Fitting a nanobody loop to a PqqD family protein

A site that mixes greasy side chains, exposed backbone and charged groups asks a binder to cover nonpolar surface without stranding the polar atoms beside it. The PqqD family protein of Algihabitans albus poses this problem where a strand lies next to a helical surface, and the binder here is a nanobody. All the structures and outcomes that follow come from computation, so they are plausible predictions that no experiment has checked.

Target sequence: MKGRPRYVRNPEVVLTTVGGQFVLVLEAGARSYSLDPIASGIWRLLETPACSAEIFEALADAFPDEPPDQIAEDSAAVLGDLMAAGLVREA

Starting nanobody: EVQLVESGGGLVQPGGSLRLSCAASGRTDSVRLKGWYRQAPGKGRELVAGIKVGDGSTGYADSVKGRFTISRDNAKNTLYLQMNSLRPEDTAVYYCAFSESRIISWYPDDFNYWGQGTLVTVSS

Predicted structure:
Amino acid sequence: MKGRPRYVRNPEVVLTTVGGQFVLVLEAGARSYSLDPIASGIWRLLETPACSAEIFEALADAFPDEPPDQIAEDSAAVLGDLMAAGLVREA
Amino acid sequence: EVQLVESGGGLVQPGGSLRLSCAASGRTDSVRLKGWYRQAPGKGRELVAGIKVGDGSTGYADSVKGRFTISRDNAKNTLYLQMNSLRPEDTAVYYCAFSESRIISWYPDDFNYWGQGTLVTVSS
Repeated sequence: MKGRPRYVRNPEVVLTTVGGQFVLVLEAGARSYSLDPIASGIWRLLETPACSAEIFEALADAFPDEPPDQIAEDSAAVLGDLMAAGLVREA
Repeated sequence: EVQLVESGGGLVQPGGSLRLSCAASGRTDSVRLKGWYRQAPGKGRELVAGIKVGDGSTGYADSVKGRFTISRDNAKNTLYLQMNSLRPEDTAVYYCAFSESRIISWYPDDFNYWGQGTLVTVSS
């Protein structure tokens, strides 16, 4: 059986914090991205490669007041945005 | 898909005023950032003013603070830029831009939807 796709951080991305908010920096500062709590959570989870199911389960645990269907929709959208921006890749 | 059309540009004397409009059509319920950018000859596009849709907060380039005001009319799906006390250095093509991304970036290349631009010329 094939394994599920795993996602990893782009190793060239630098994490910094501005005013308590995660900011991802790419291309030596030419691009920067401010992360909301779900995006920040996904970034933290990808310290170790993870598949989308692992990401969803961890976020659902971290945000218990959010409906599970909303967490699934939000996490998929954020993961797509991170990949489109080149901040996250498939392993 | 979102389509944006700017209007309201033109020739104006220093100290004058213009109001730019950006009419949006299509599905805008996923738009998270709305902004006005400008590009003067020989320069890159720069952010002039922006709105975060989620909380309504606005921001301005230092060069336009106190003179320009960004606003929106959600019923008309229209973004505005009121430009007062115009100076020759405000001469540029002004672009309306929208982003649907959940990760916040005001970098122009990260915006998905752009209008065609409207020329503002400030000249005596």

Residues are numbered sequentially along each chain, not by an antibody scheme. The nanobody meets the target through its third hypervariable loop, CDR3. Each mutant is compared with the reference, the best design so far, which is initially the starting nanobody.

Replacing binder Ser105 with Leu makes predicted affinity fall sharply. The serine rests against Tyr33 on the target strand, whereas the mutant has no reliable placement on the target. Leucine can pair well with an aromatic ring, so the likely difficulty is a lack of room.

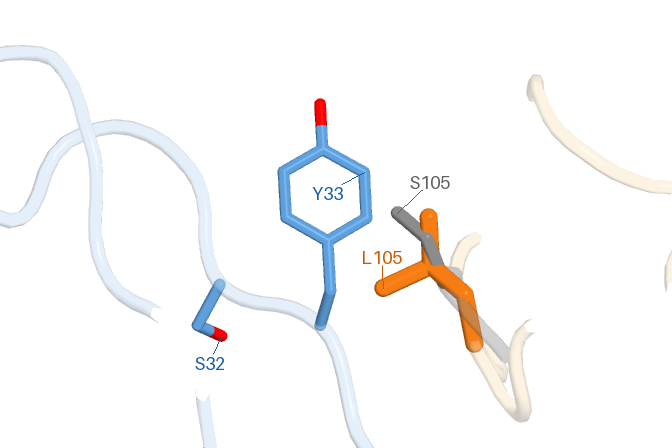
Ser105 to Leu beside target Ser32 and Tyr33, with the old side chain gray, the new one orange and target residues blue. Dashes in these pictures mark polar contacts in a single prediction; the description keeps to bonds found in a majority of the models.

Ser105 to Lys is also expected to hurt badly. A long, charged chain replaces the small one against target Tyr33, and the complex becomes uncertain. Lysine and leucine differ in polarity but both exceed serine in size, which points to crowding.

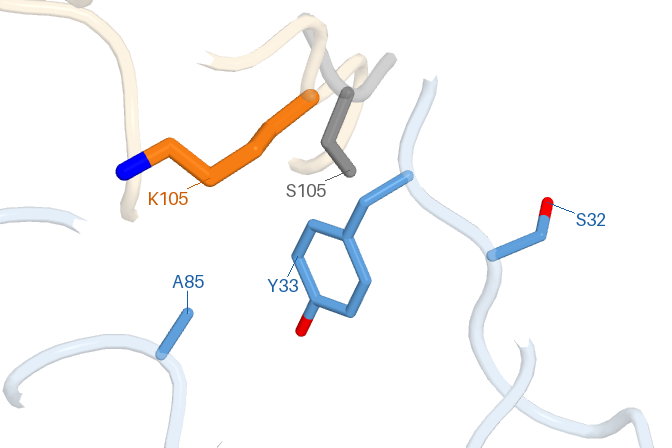
Ser105 to Lys, with target Ser32, Tyr33 and Ala85.

With binder Ile103 to Tyr, predicted affinity drops steeply. Isoleucine lies among target Tyr33, Leu35, Asp81 and Leu82, spanning strand and helix. The mutant finds no convincing fit, perhaps because this largely nonpolar space cannot take a long ring tipped with a hydroxyl.

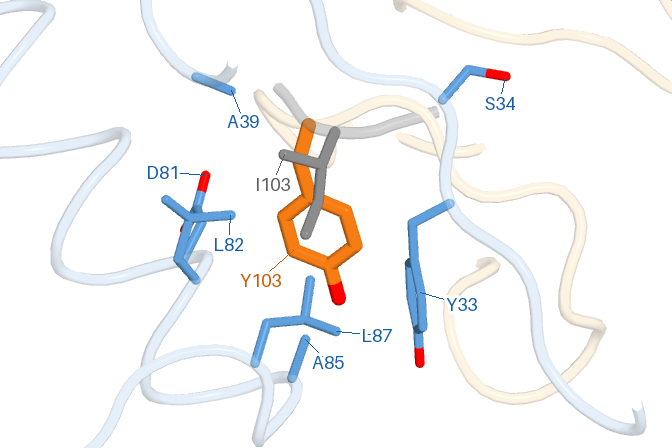
Ile103 to Tyr among target residues including Tyr33, Asp81 and Leu82.

Ile103 to Phe likewise brings a large fall in predicted affinity, and no dependable contacts replace those of isoleucine. Phenylalanine lacks the hydroxyl, so that group alone cannot explain both results. The size and flat shape of the ring are the likelier cause.

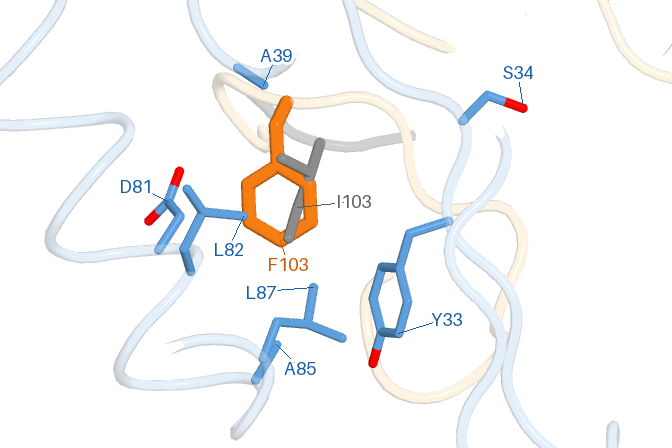
Ile103 to Phe, with target Tyr33, Ala39, Leu82 and their neighbors.

Changing binder Arg102 to Leu is expected to hurt greatly. Arginine forms a salt bridge with target Asp74, lies along Ala77 and Val78, and hydrogen bonds through its backbone to Asp81. Leucine offers hydrocarbon but no charge, and the mutant's uncertain placement suggests that greasy contact is not enough.

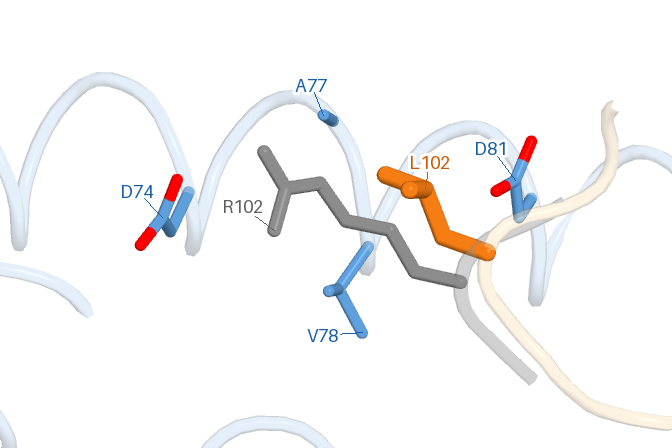
Arg102 to Leu, with target Asp74, Ala77, Val78 and Asp81.

Binder Ile104 to Tyr lowers predicted affinity by a wide margin. Ile104 shares a backbone hydrogen bond with target Ser34, as paired strands do. Tyrosine has the same backbone atoms, yet the mutant has no well-defined position. The contacts do not explain why.

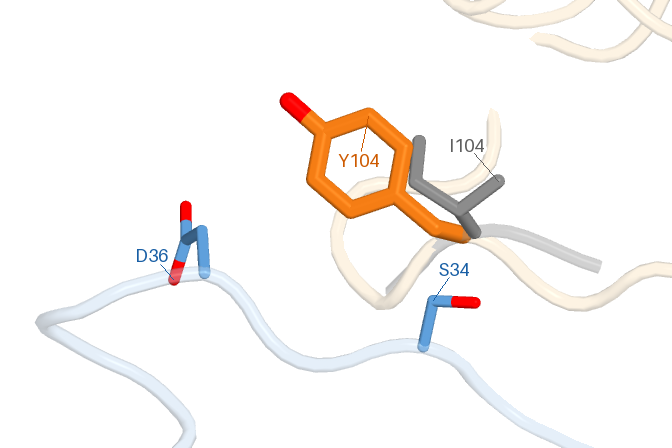
Ile104 to Tyr near target Ser34 and Asp36.

For binder Asp110 to Lys, predicted affinity falls far below that of the reference. Aspartate touches target Tyr33 and hydrogen bonds to it, while the mutant yields no trustworthy complex. A long, positive side chain may be unwelcome near target Arg31.

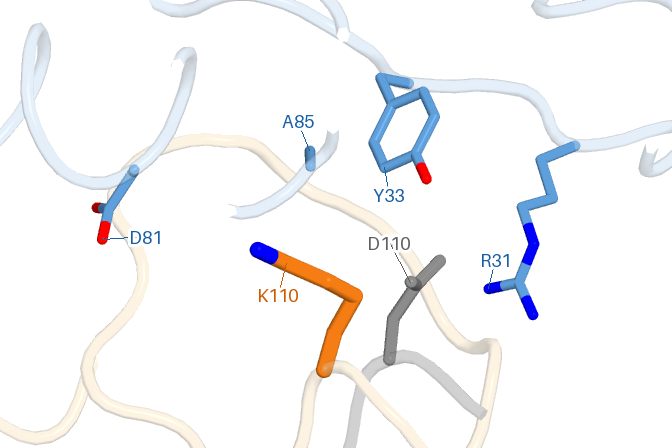
Asp110 to Lys, with target Arg31, Tyr33, Asp81 and Ala85.

Asp110 to Ile is expected to help, and this mutant becomes the reference. Isoleucine gives up the hydrogen bond but stays against target Tyr33. New hydrogen bonds join binder Ser101 to target Asp81, binder Ser105 to the backbone of target Ser32, and binder Asp109 to target Tyr33. A compact, uncharged residue may thus let its neighbors settle into better positions.

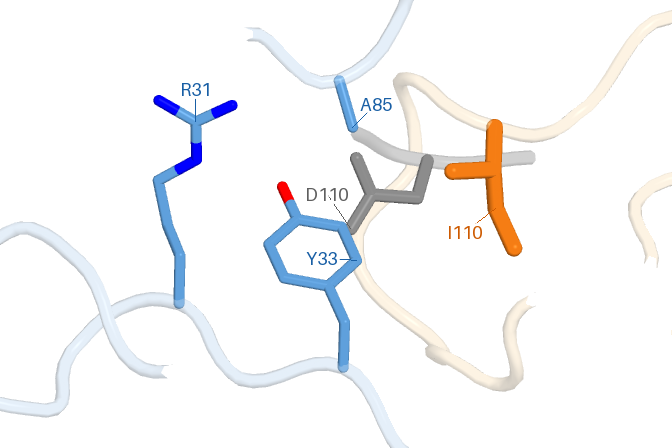
Asp110 to Ile, with target Arg31, Tyr33 and Ala85.

Ser105 to Leu, now made with Ile110 in place, again causes a steep fall in predicted affinity and leaves the binder's position unresolved. In this reference the serine both touches target Tyr33 and bonds to the backbone of Ser32. Leucine adds bulk and has no hydroxyl to offer the strand.

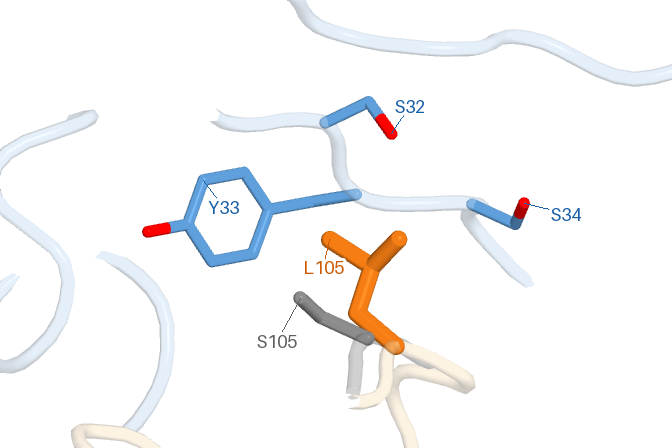
Ser105 to Leu laid onto the earlier design's pose, with target Ser32, Tyr33 and Ser34.

Binder Asp109 to Phe leaves predicted affinity about the same and is not kept. A salt bridge to target Arg31 and a hydrogen bond to Tyr33 give way to ring contacts with Tyr33, Ala84 and Ala85. Binder Arg102 gains contact with target Asp36 and Ile38, and its backbone bond moves from Asp81 to Asp36. Binder Ser105 loses its bond to the strand, and binder Ile110 leaves target Tyr33. The gains and losses appear to cancel.

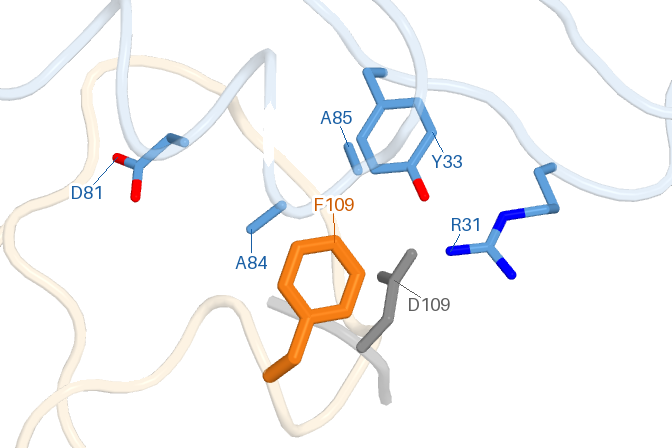
Asp109 to Phe, with target Arg31, Tyr33, Asp81, Ala84 and Ala85.

Predicted affinity falls heavily with binder Arg102 to Asp. Arginine pairs with target Asp74 and rests on Val78, but no credible arrangement emerges for the mutant. Aspartate probably faces repulsion from this acidic surface, and like leucine it lacks the reach and positive charge of arginine.

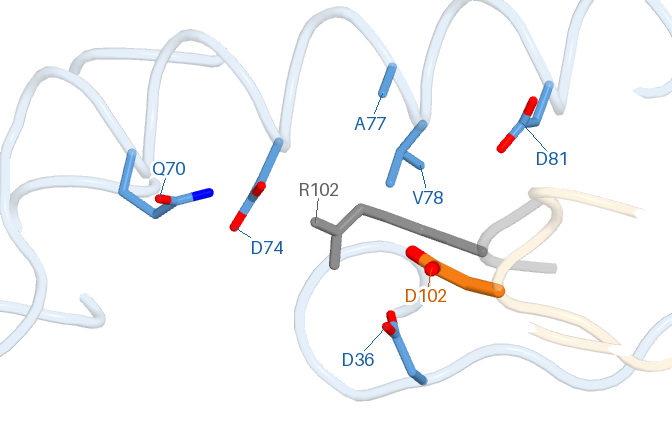
Arg102 to Asp laid onto the earlier design's pose, with target residues including Asp36, Asp74, Val78 and Asp81.

Binder Ser105 to Gln is expected to hurt severely. Glutamine can form hydrogen bonds, yet no settled interface replaces the one in which serine meets target Ser32 and Tyr33. Nonpolar, charged and neutral polar replacements now agree, strengthening the inference that this position must stay small.

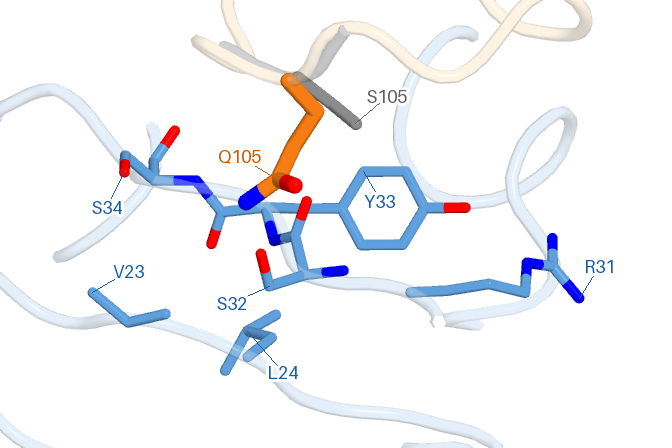
Ser105 to Gln laid onto the earlier design's pose, with target residues including Arg31, Ser32, Tyr33 and Ser34.

Binder Ser101 to Met makes little difference to predicted affinity, so serine stays. Its hydrogen bond to target Asp81 becomes a simple packing contact in the mutant, and binder Ile103 loses touch with target Leu82. The added surface of the flexible methionine may just repay these losses.

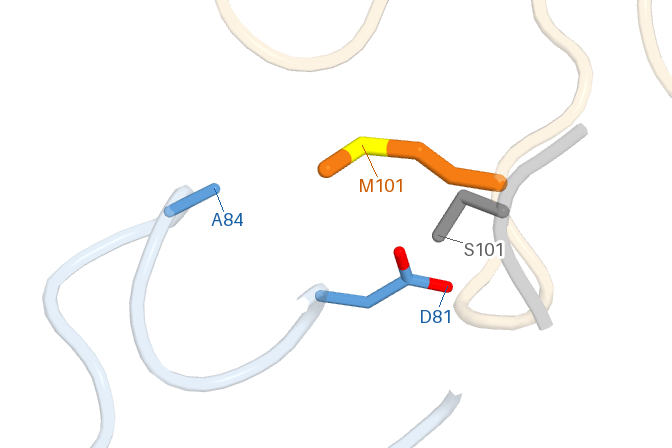
Ser101 to Met beside target Asp81 and Ala84.

With binder Tyr107 to Asp, predicted affinity rises, and the replacement joins Ile110 in the reference. Tyrosine merely leans on target Arg31, whereas aspartate forms a salt bridge with it and also touches and hydrogen bonds to Tyr33. It takes over these polar links from binder Asp109, perhaps from a better position. Meanwhile the backbone bond of binder Arg102 shifts from target Asp81 to Asp36, and binder Ile110 comes against target Asp81, so the benefit may be spread along the loop.

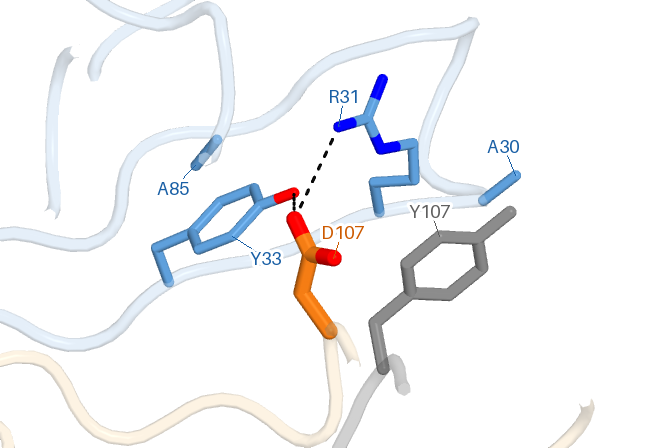
Tyr107 to Asp, with target Ala30, Arg31, Tyr33 and Ala85.

Binder Asp109 to Asn is expected to help and is carried into the reference. Both side chains only graze target Ala84, although binder Arg102 gains packing against target Asp74. The local contacts do not account for the result. One possibility is that removing a now unpaired negative charge eases repulsion from binder Asp107 or the acidic target helix.

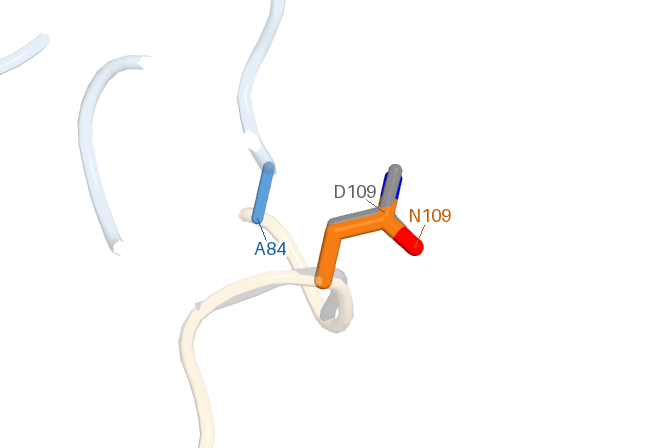
Asp109 to Asn near target Ala84.

Lys52 to Val, in the binder's CDR2, sends predicted affinity sharply down. The lysine has no consistent contact with the target, yet the mutant cannot be placed with any assurance. Interface contacts offer no explanation, though Lys52 might support the shape of CDR3.

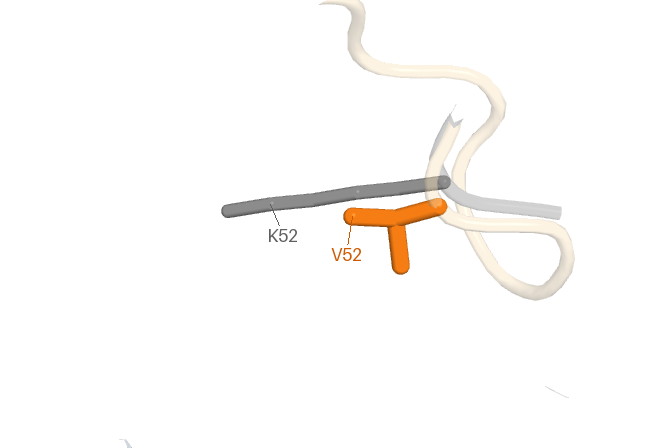
Lys52 to Val, with no target residue close enough to be drawn.

Binder Ser101 to Tyr is expected to hurt a great deal, and the reference stands. The ring lies against target Asp81 and Ala84, but the hydrogen bond to Asp81 is gone. Binder Arg102, Ile103 and Ile110 lose packing against target Asp36, Tyr33 and Asp81, respectively. Other contacts appear, including a salt bridge from binder Asp107 to target Arg31, a link that comes and goes between designs. The rigid ring may displace the loop in a way that flexible methionine does not.

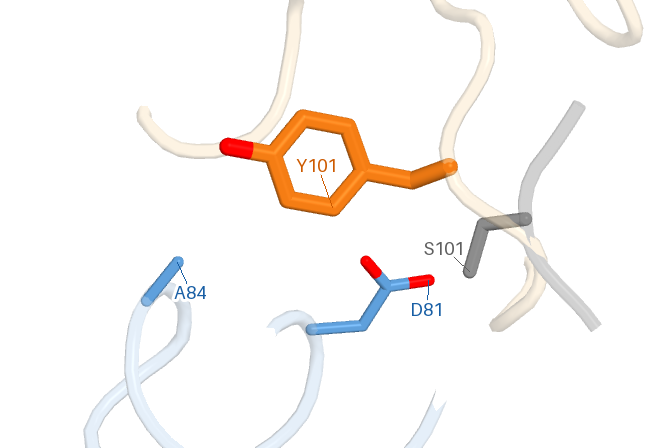
Ser101 to Tyr beside target Asp81 and Ala84.

The best design overall combines Tyr107 to Asp, Asp109 to Asn and Asp110 to Ile. Its predicted affinity is far above that of the starting nanobody, and its interface is modelled with confidence.

Final nanobody: EVQLVESGGGLVQPGGSLRLSCAASGRTDSVRLKGWYRQAPGKGRELVAGIKVGDGSTGYADSVKGRFTISRDNAKNTLYLQMNSLRPEDTAVYYCAFSESRIISWDPNIFNYWGQGTLVTVSS

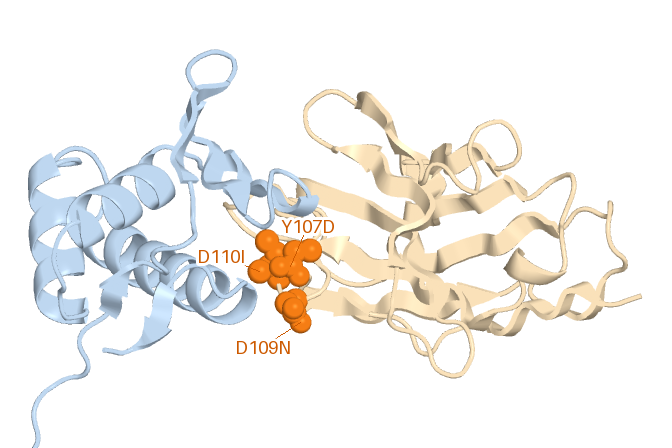
The whole final complex, with the target pale blue, the binder pale orange and the side chains that differ from the start as orange spheres.

Against this target, the predictions favor an interface carried by binder residues 102 to 105. Position 102 calls for a long, positive side chain, and in the final model its arginine pairs with target Asp36 and Asp74 while lying against Ile38 and Val78. Position 103 suits a branched aliphatic residue between target Tyr33, Leu35 and Leu82. Ile104 holds its backbone against target Ser34, and a small serine at 105 fits beside target Ser32 and Tyr33.

Around this core, the favored binder has an aspartate at 107 to hydrogen bond with target Tyr33, a neutral asparagine at 109, and a nonpolar isoleucine at 110 against target Asp81. Serine at 101 bonds to that same aspartate, though methionine is tolerated. The predictions argue against aromatic rings at 103, tyrosine at 101 or 104, larger side chains at 105, lysine at 110, the loss of Arg102, and valine in place of Lys52, even though that lysine makes no steady contact with the target.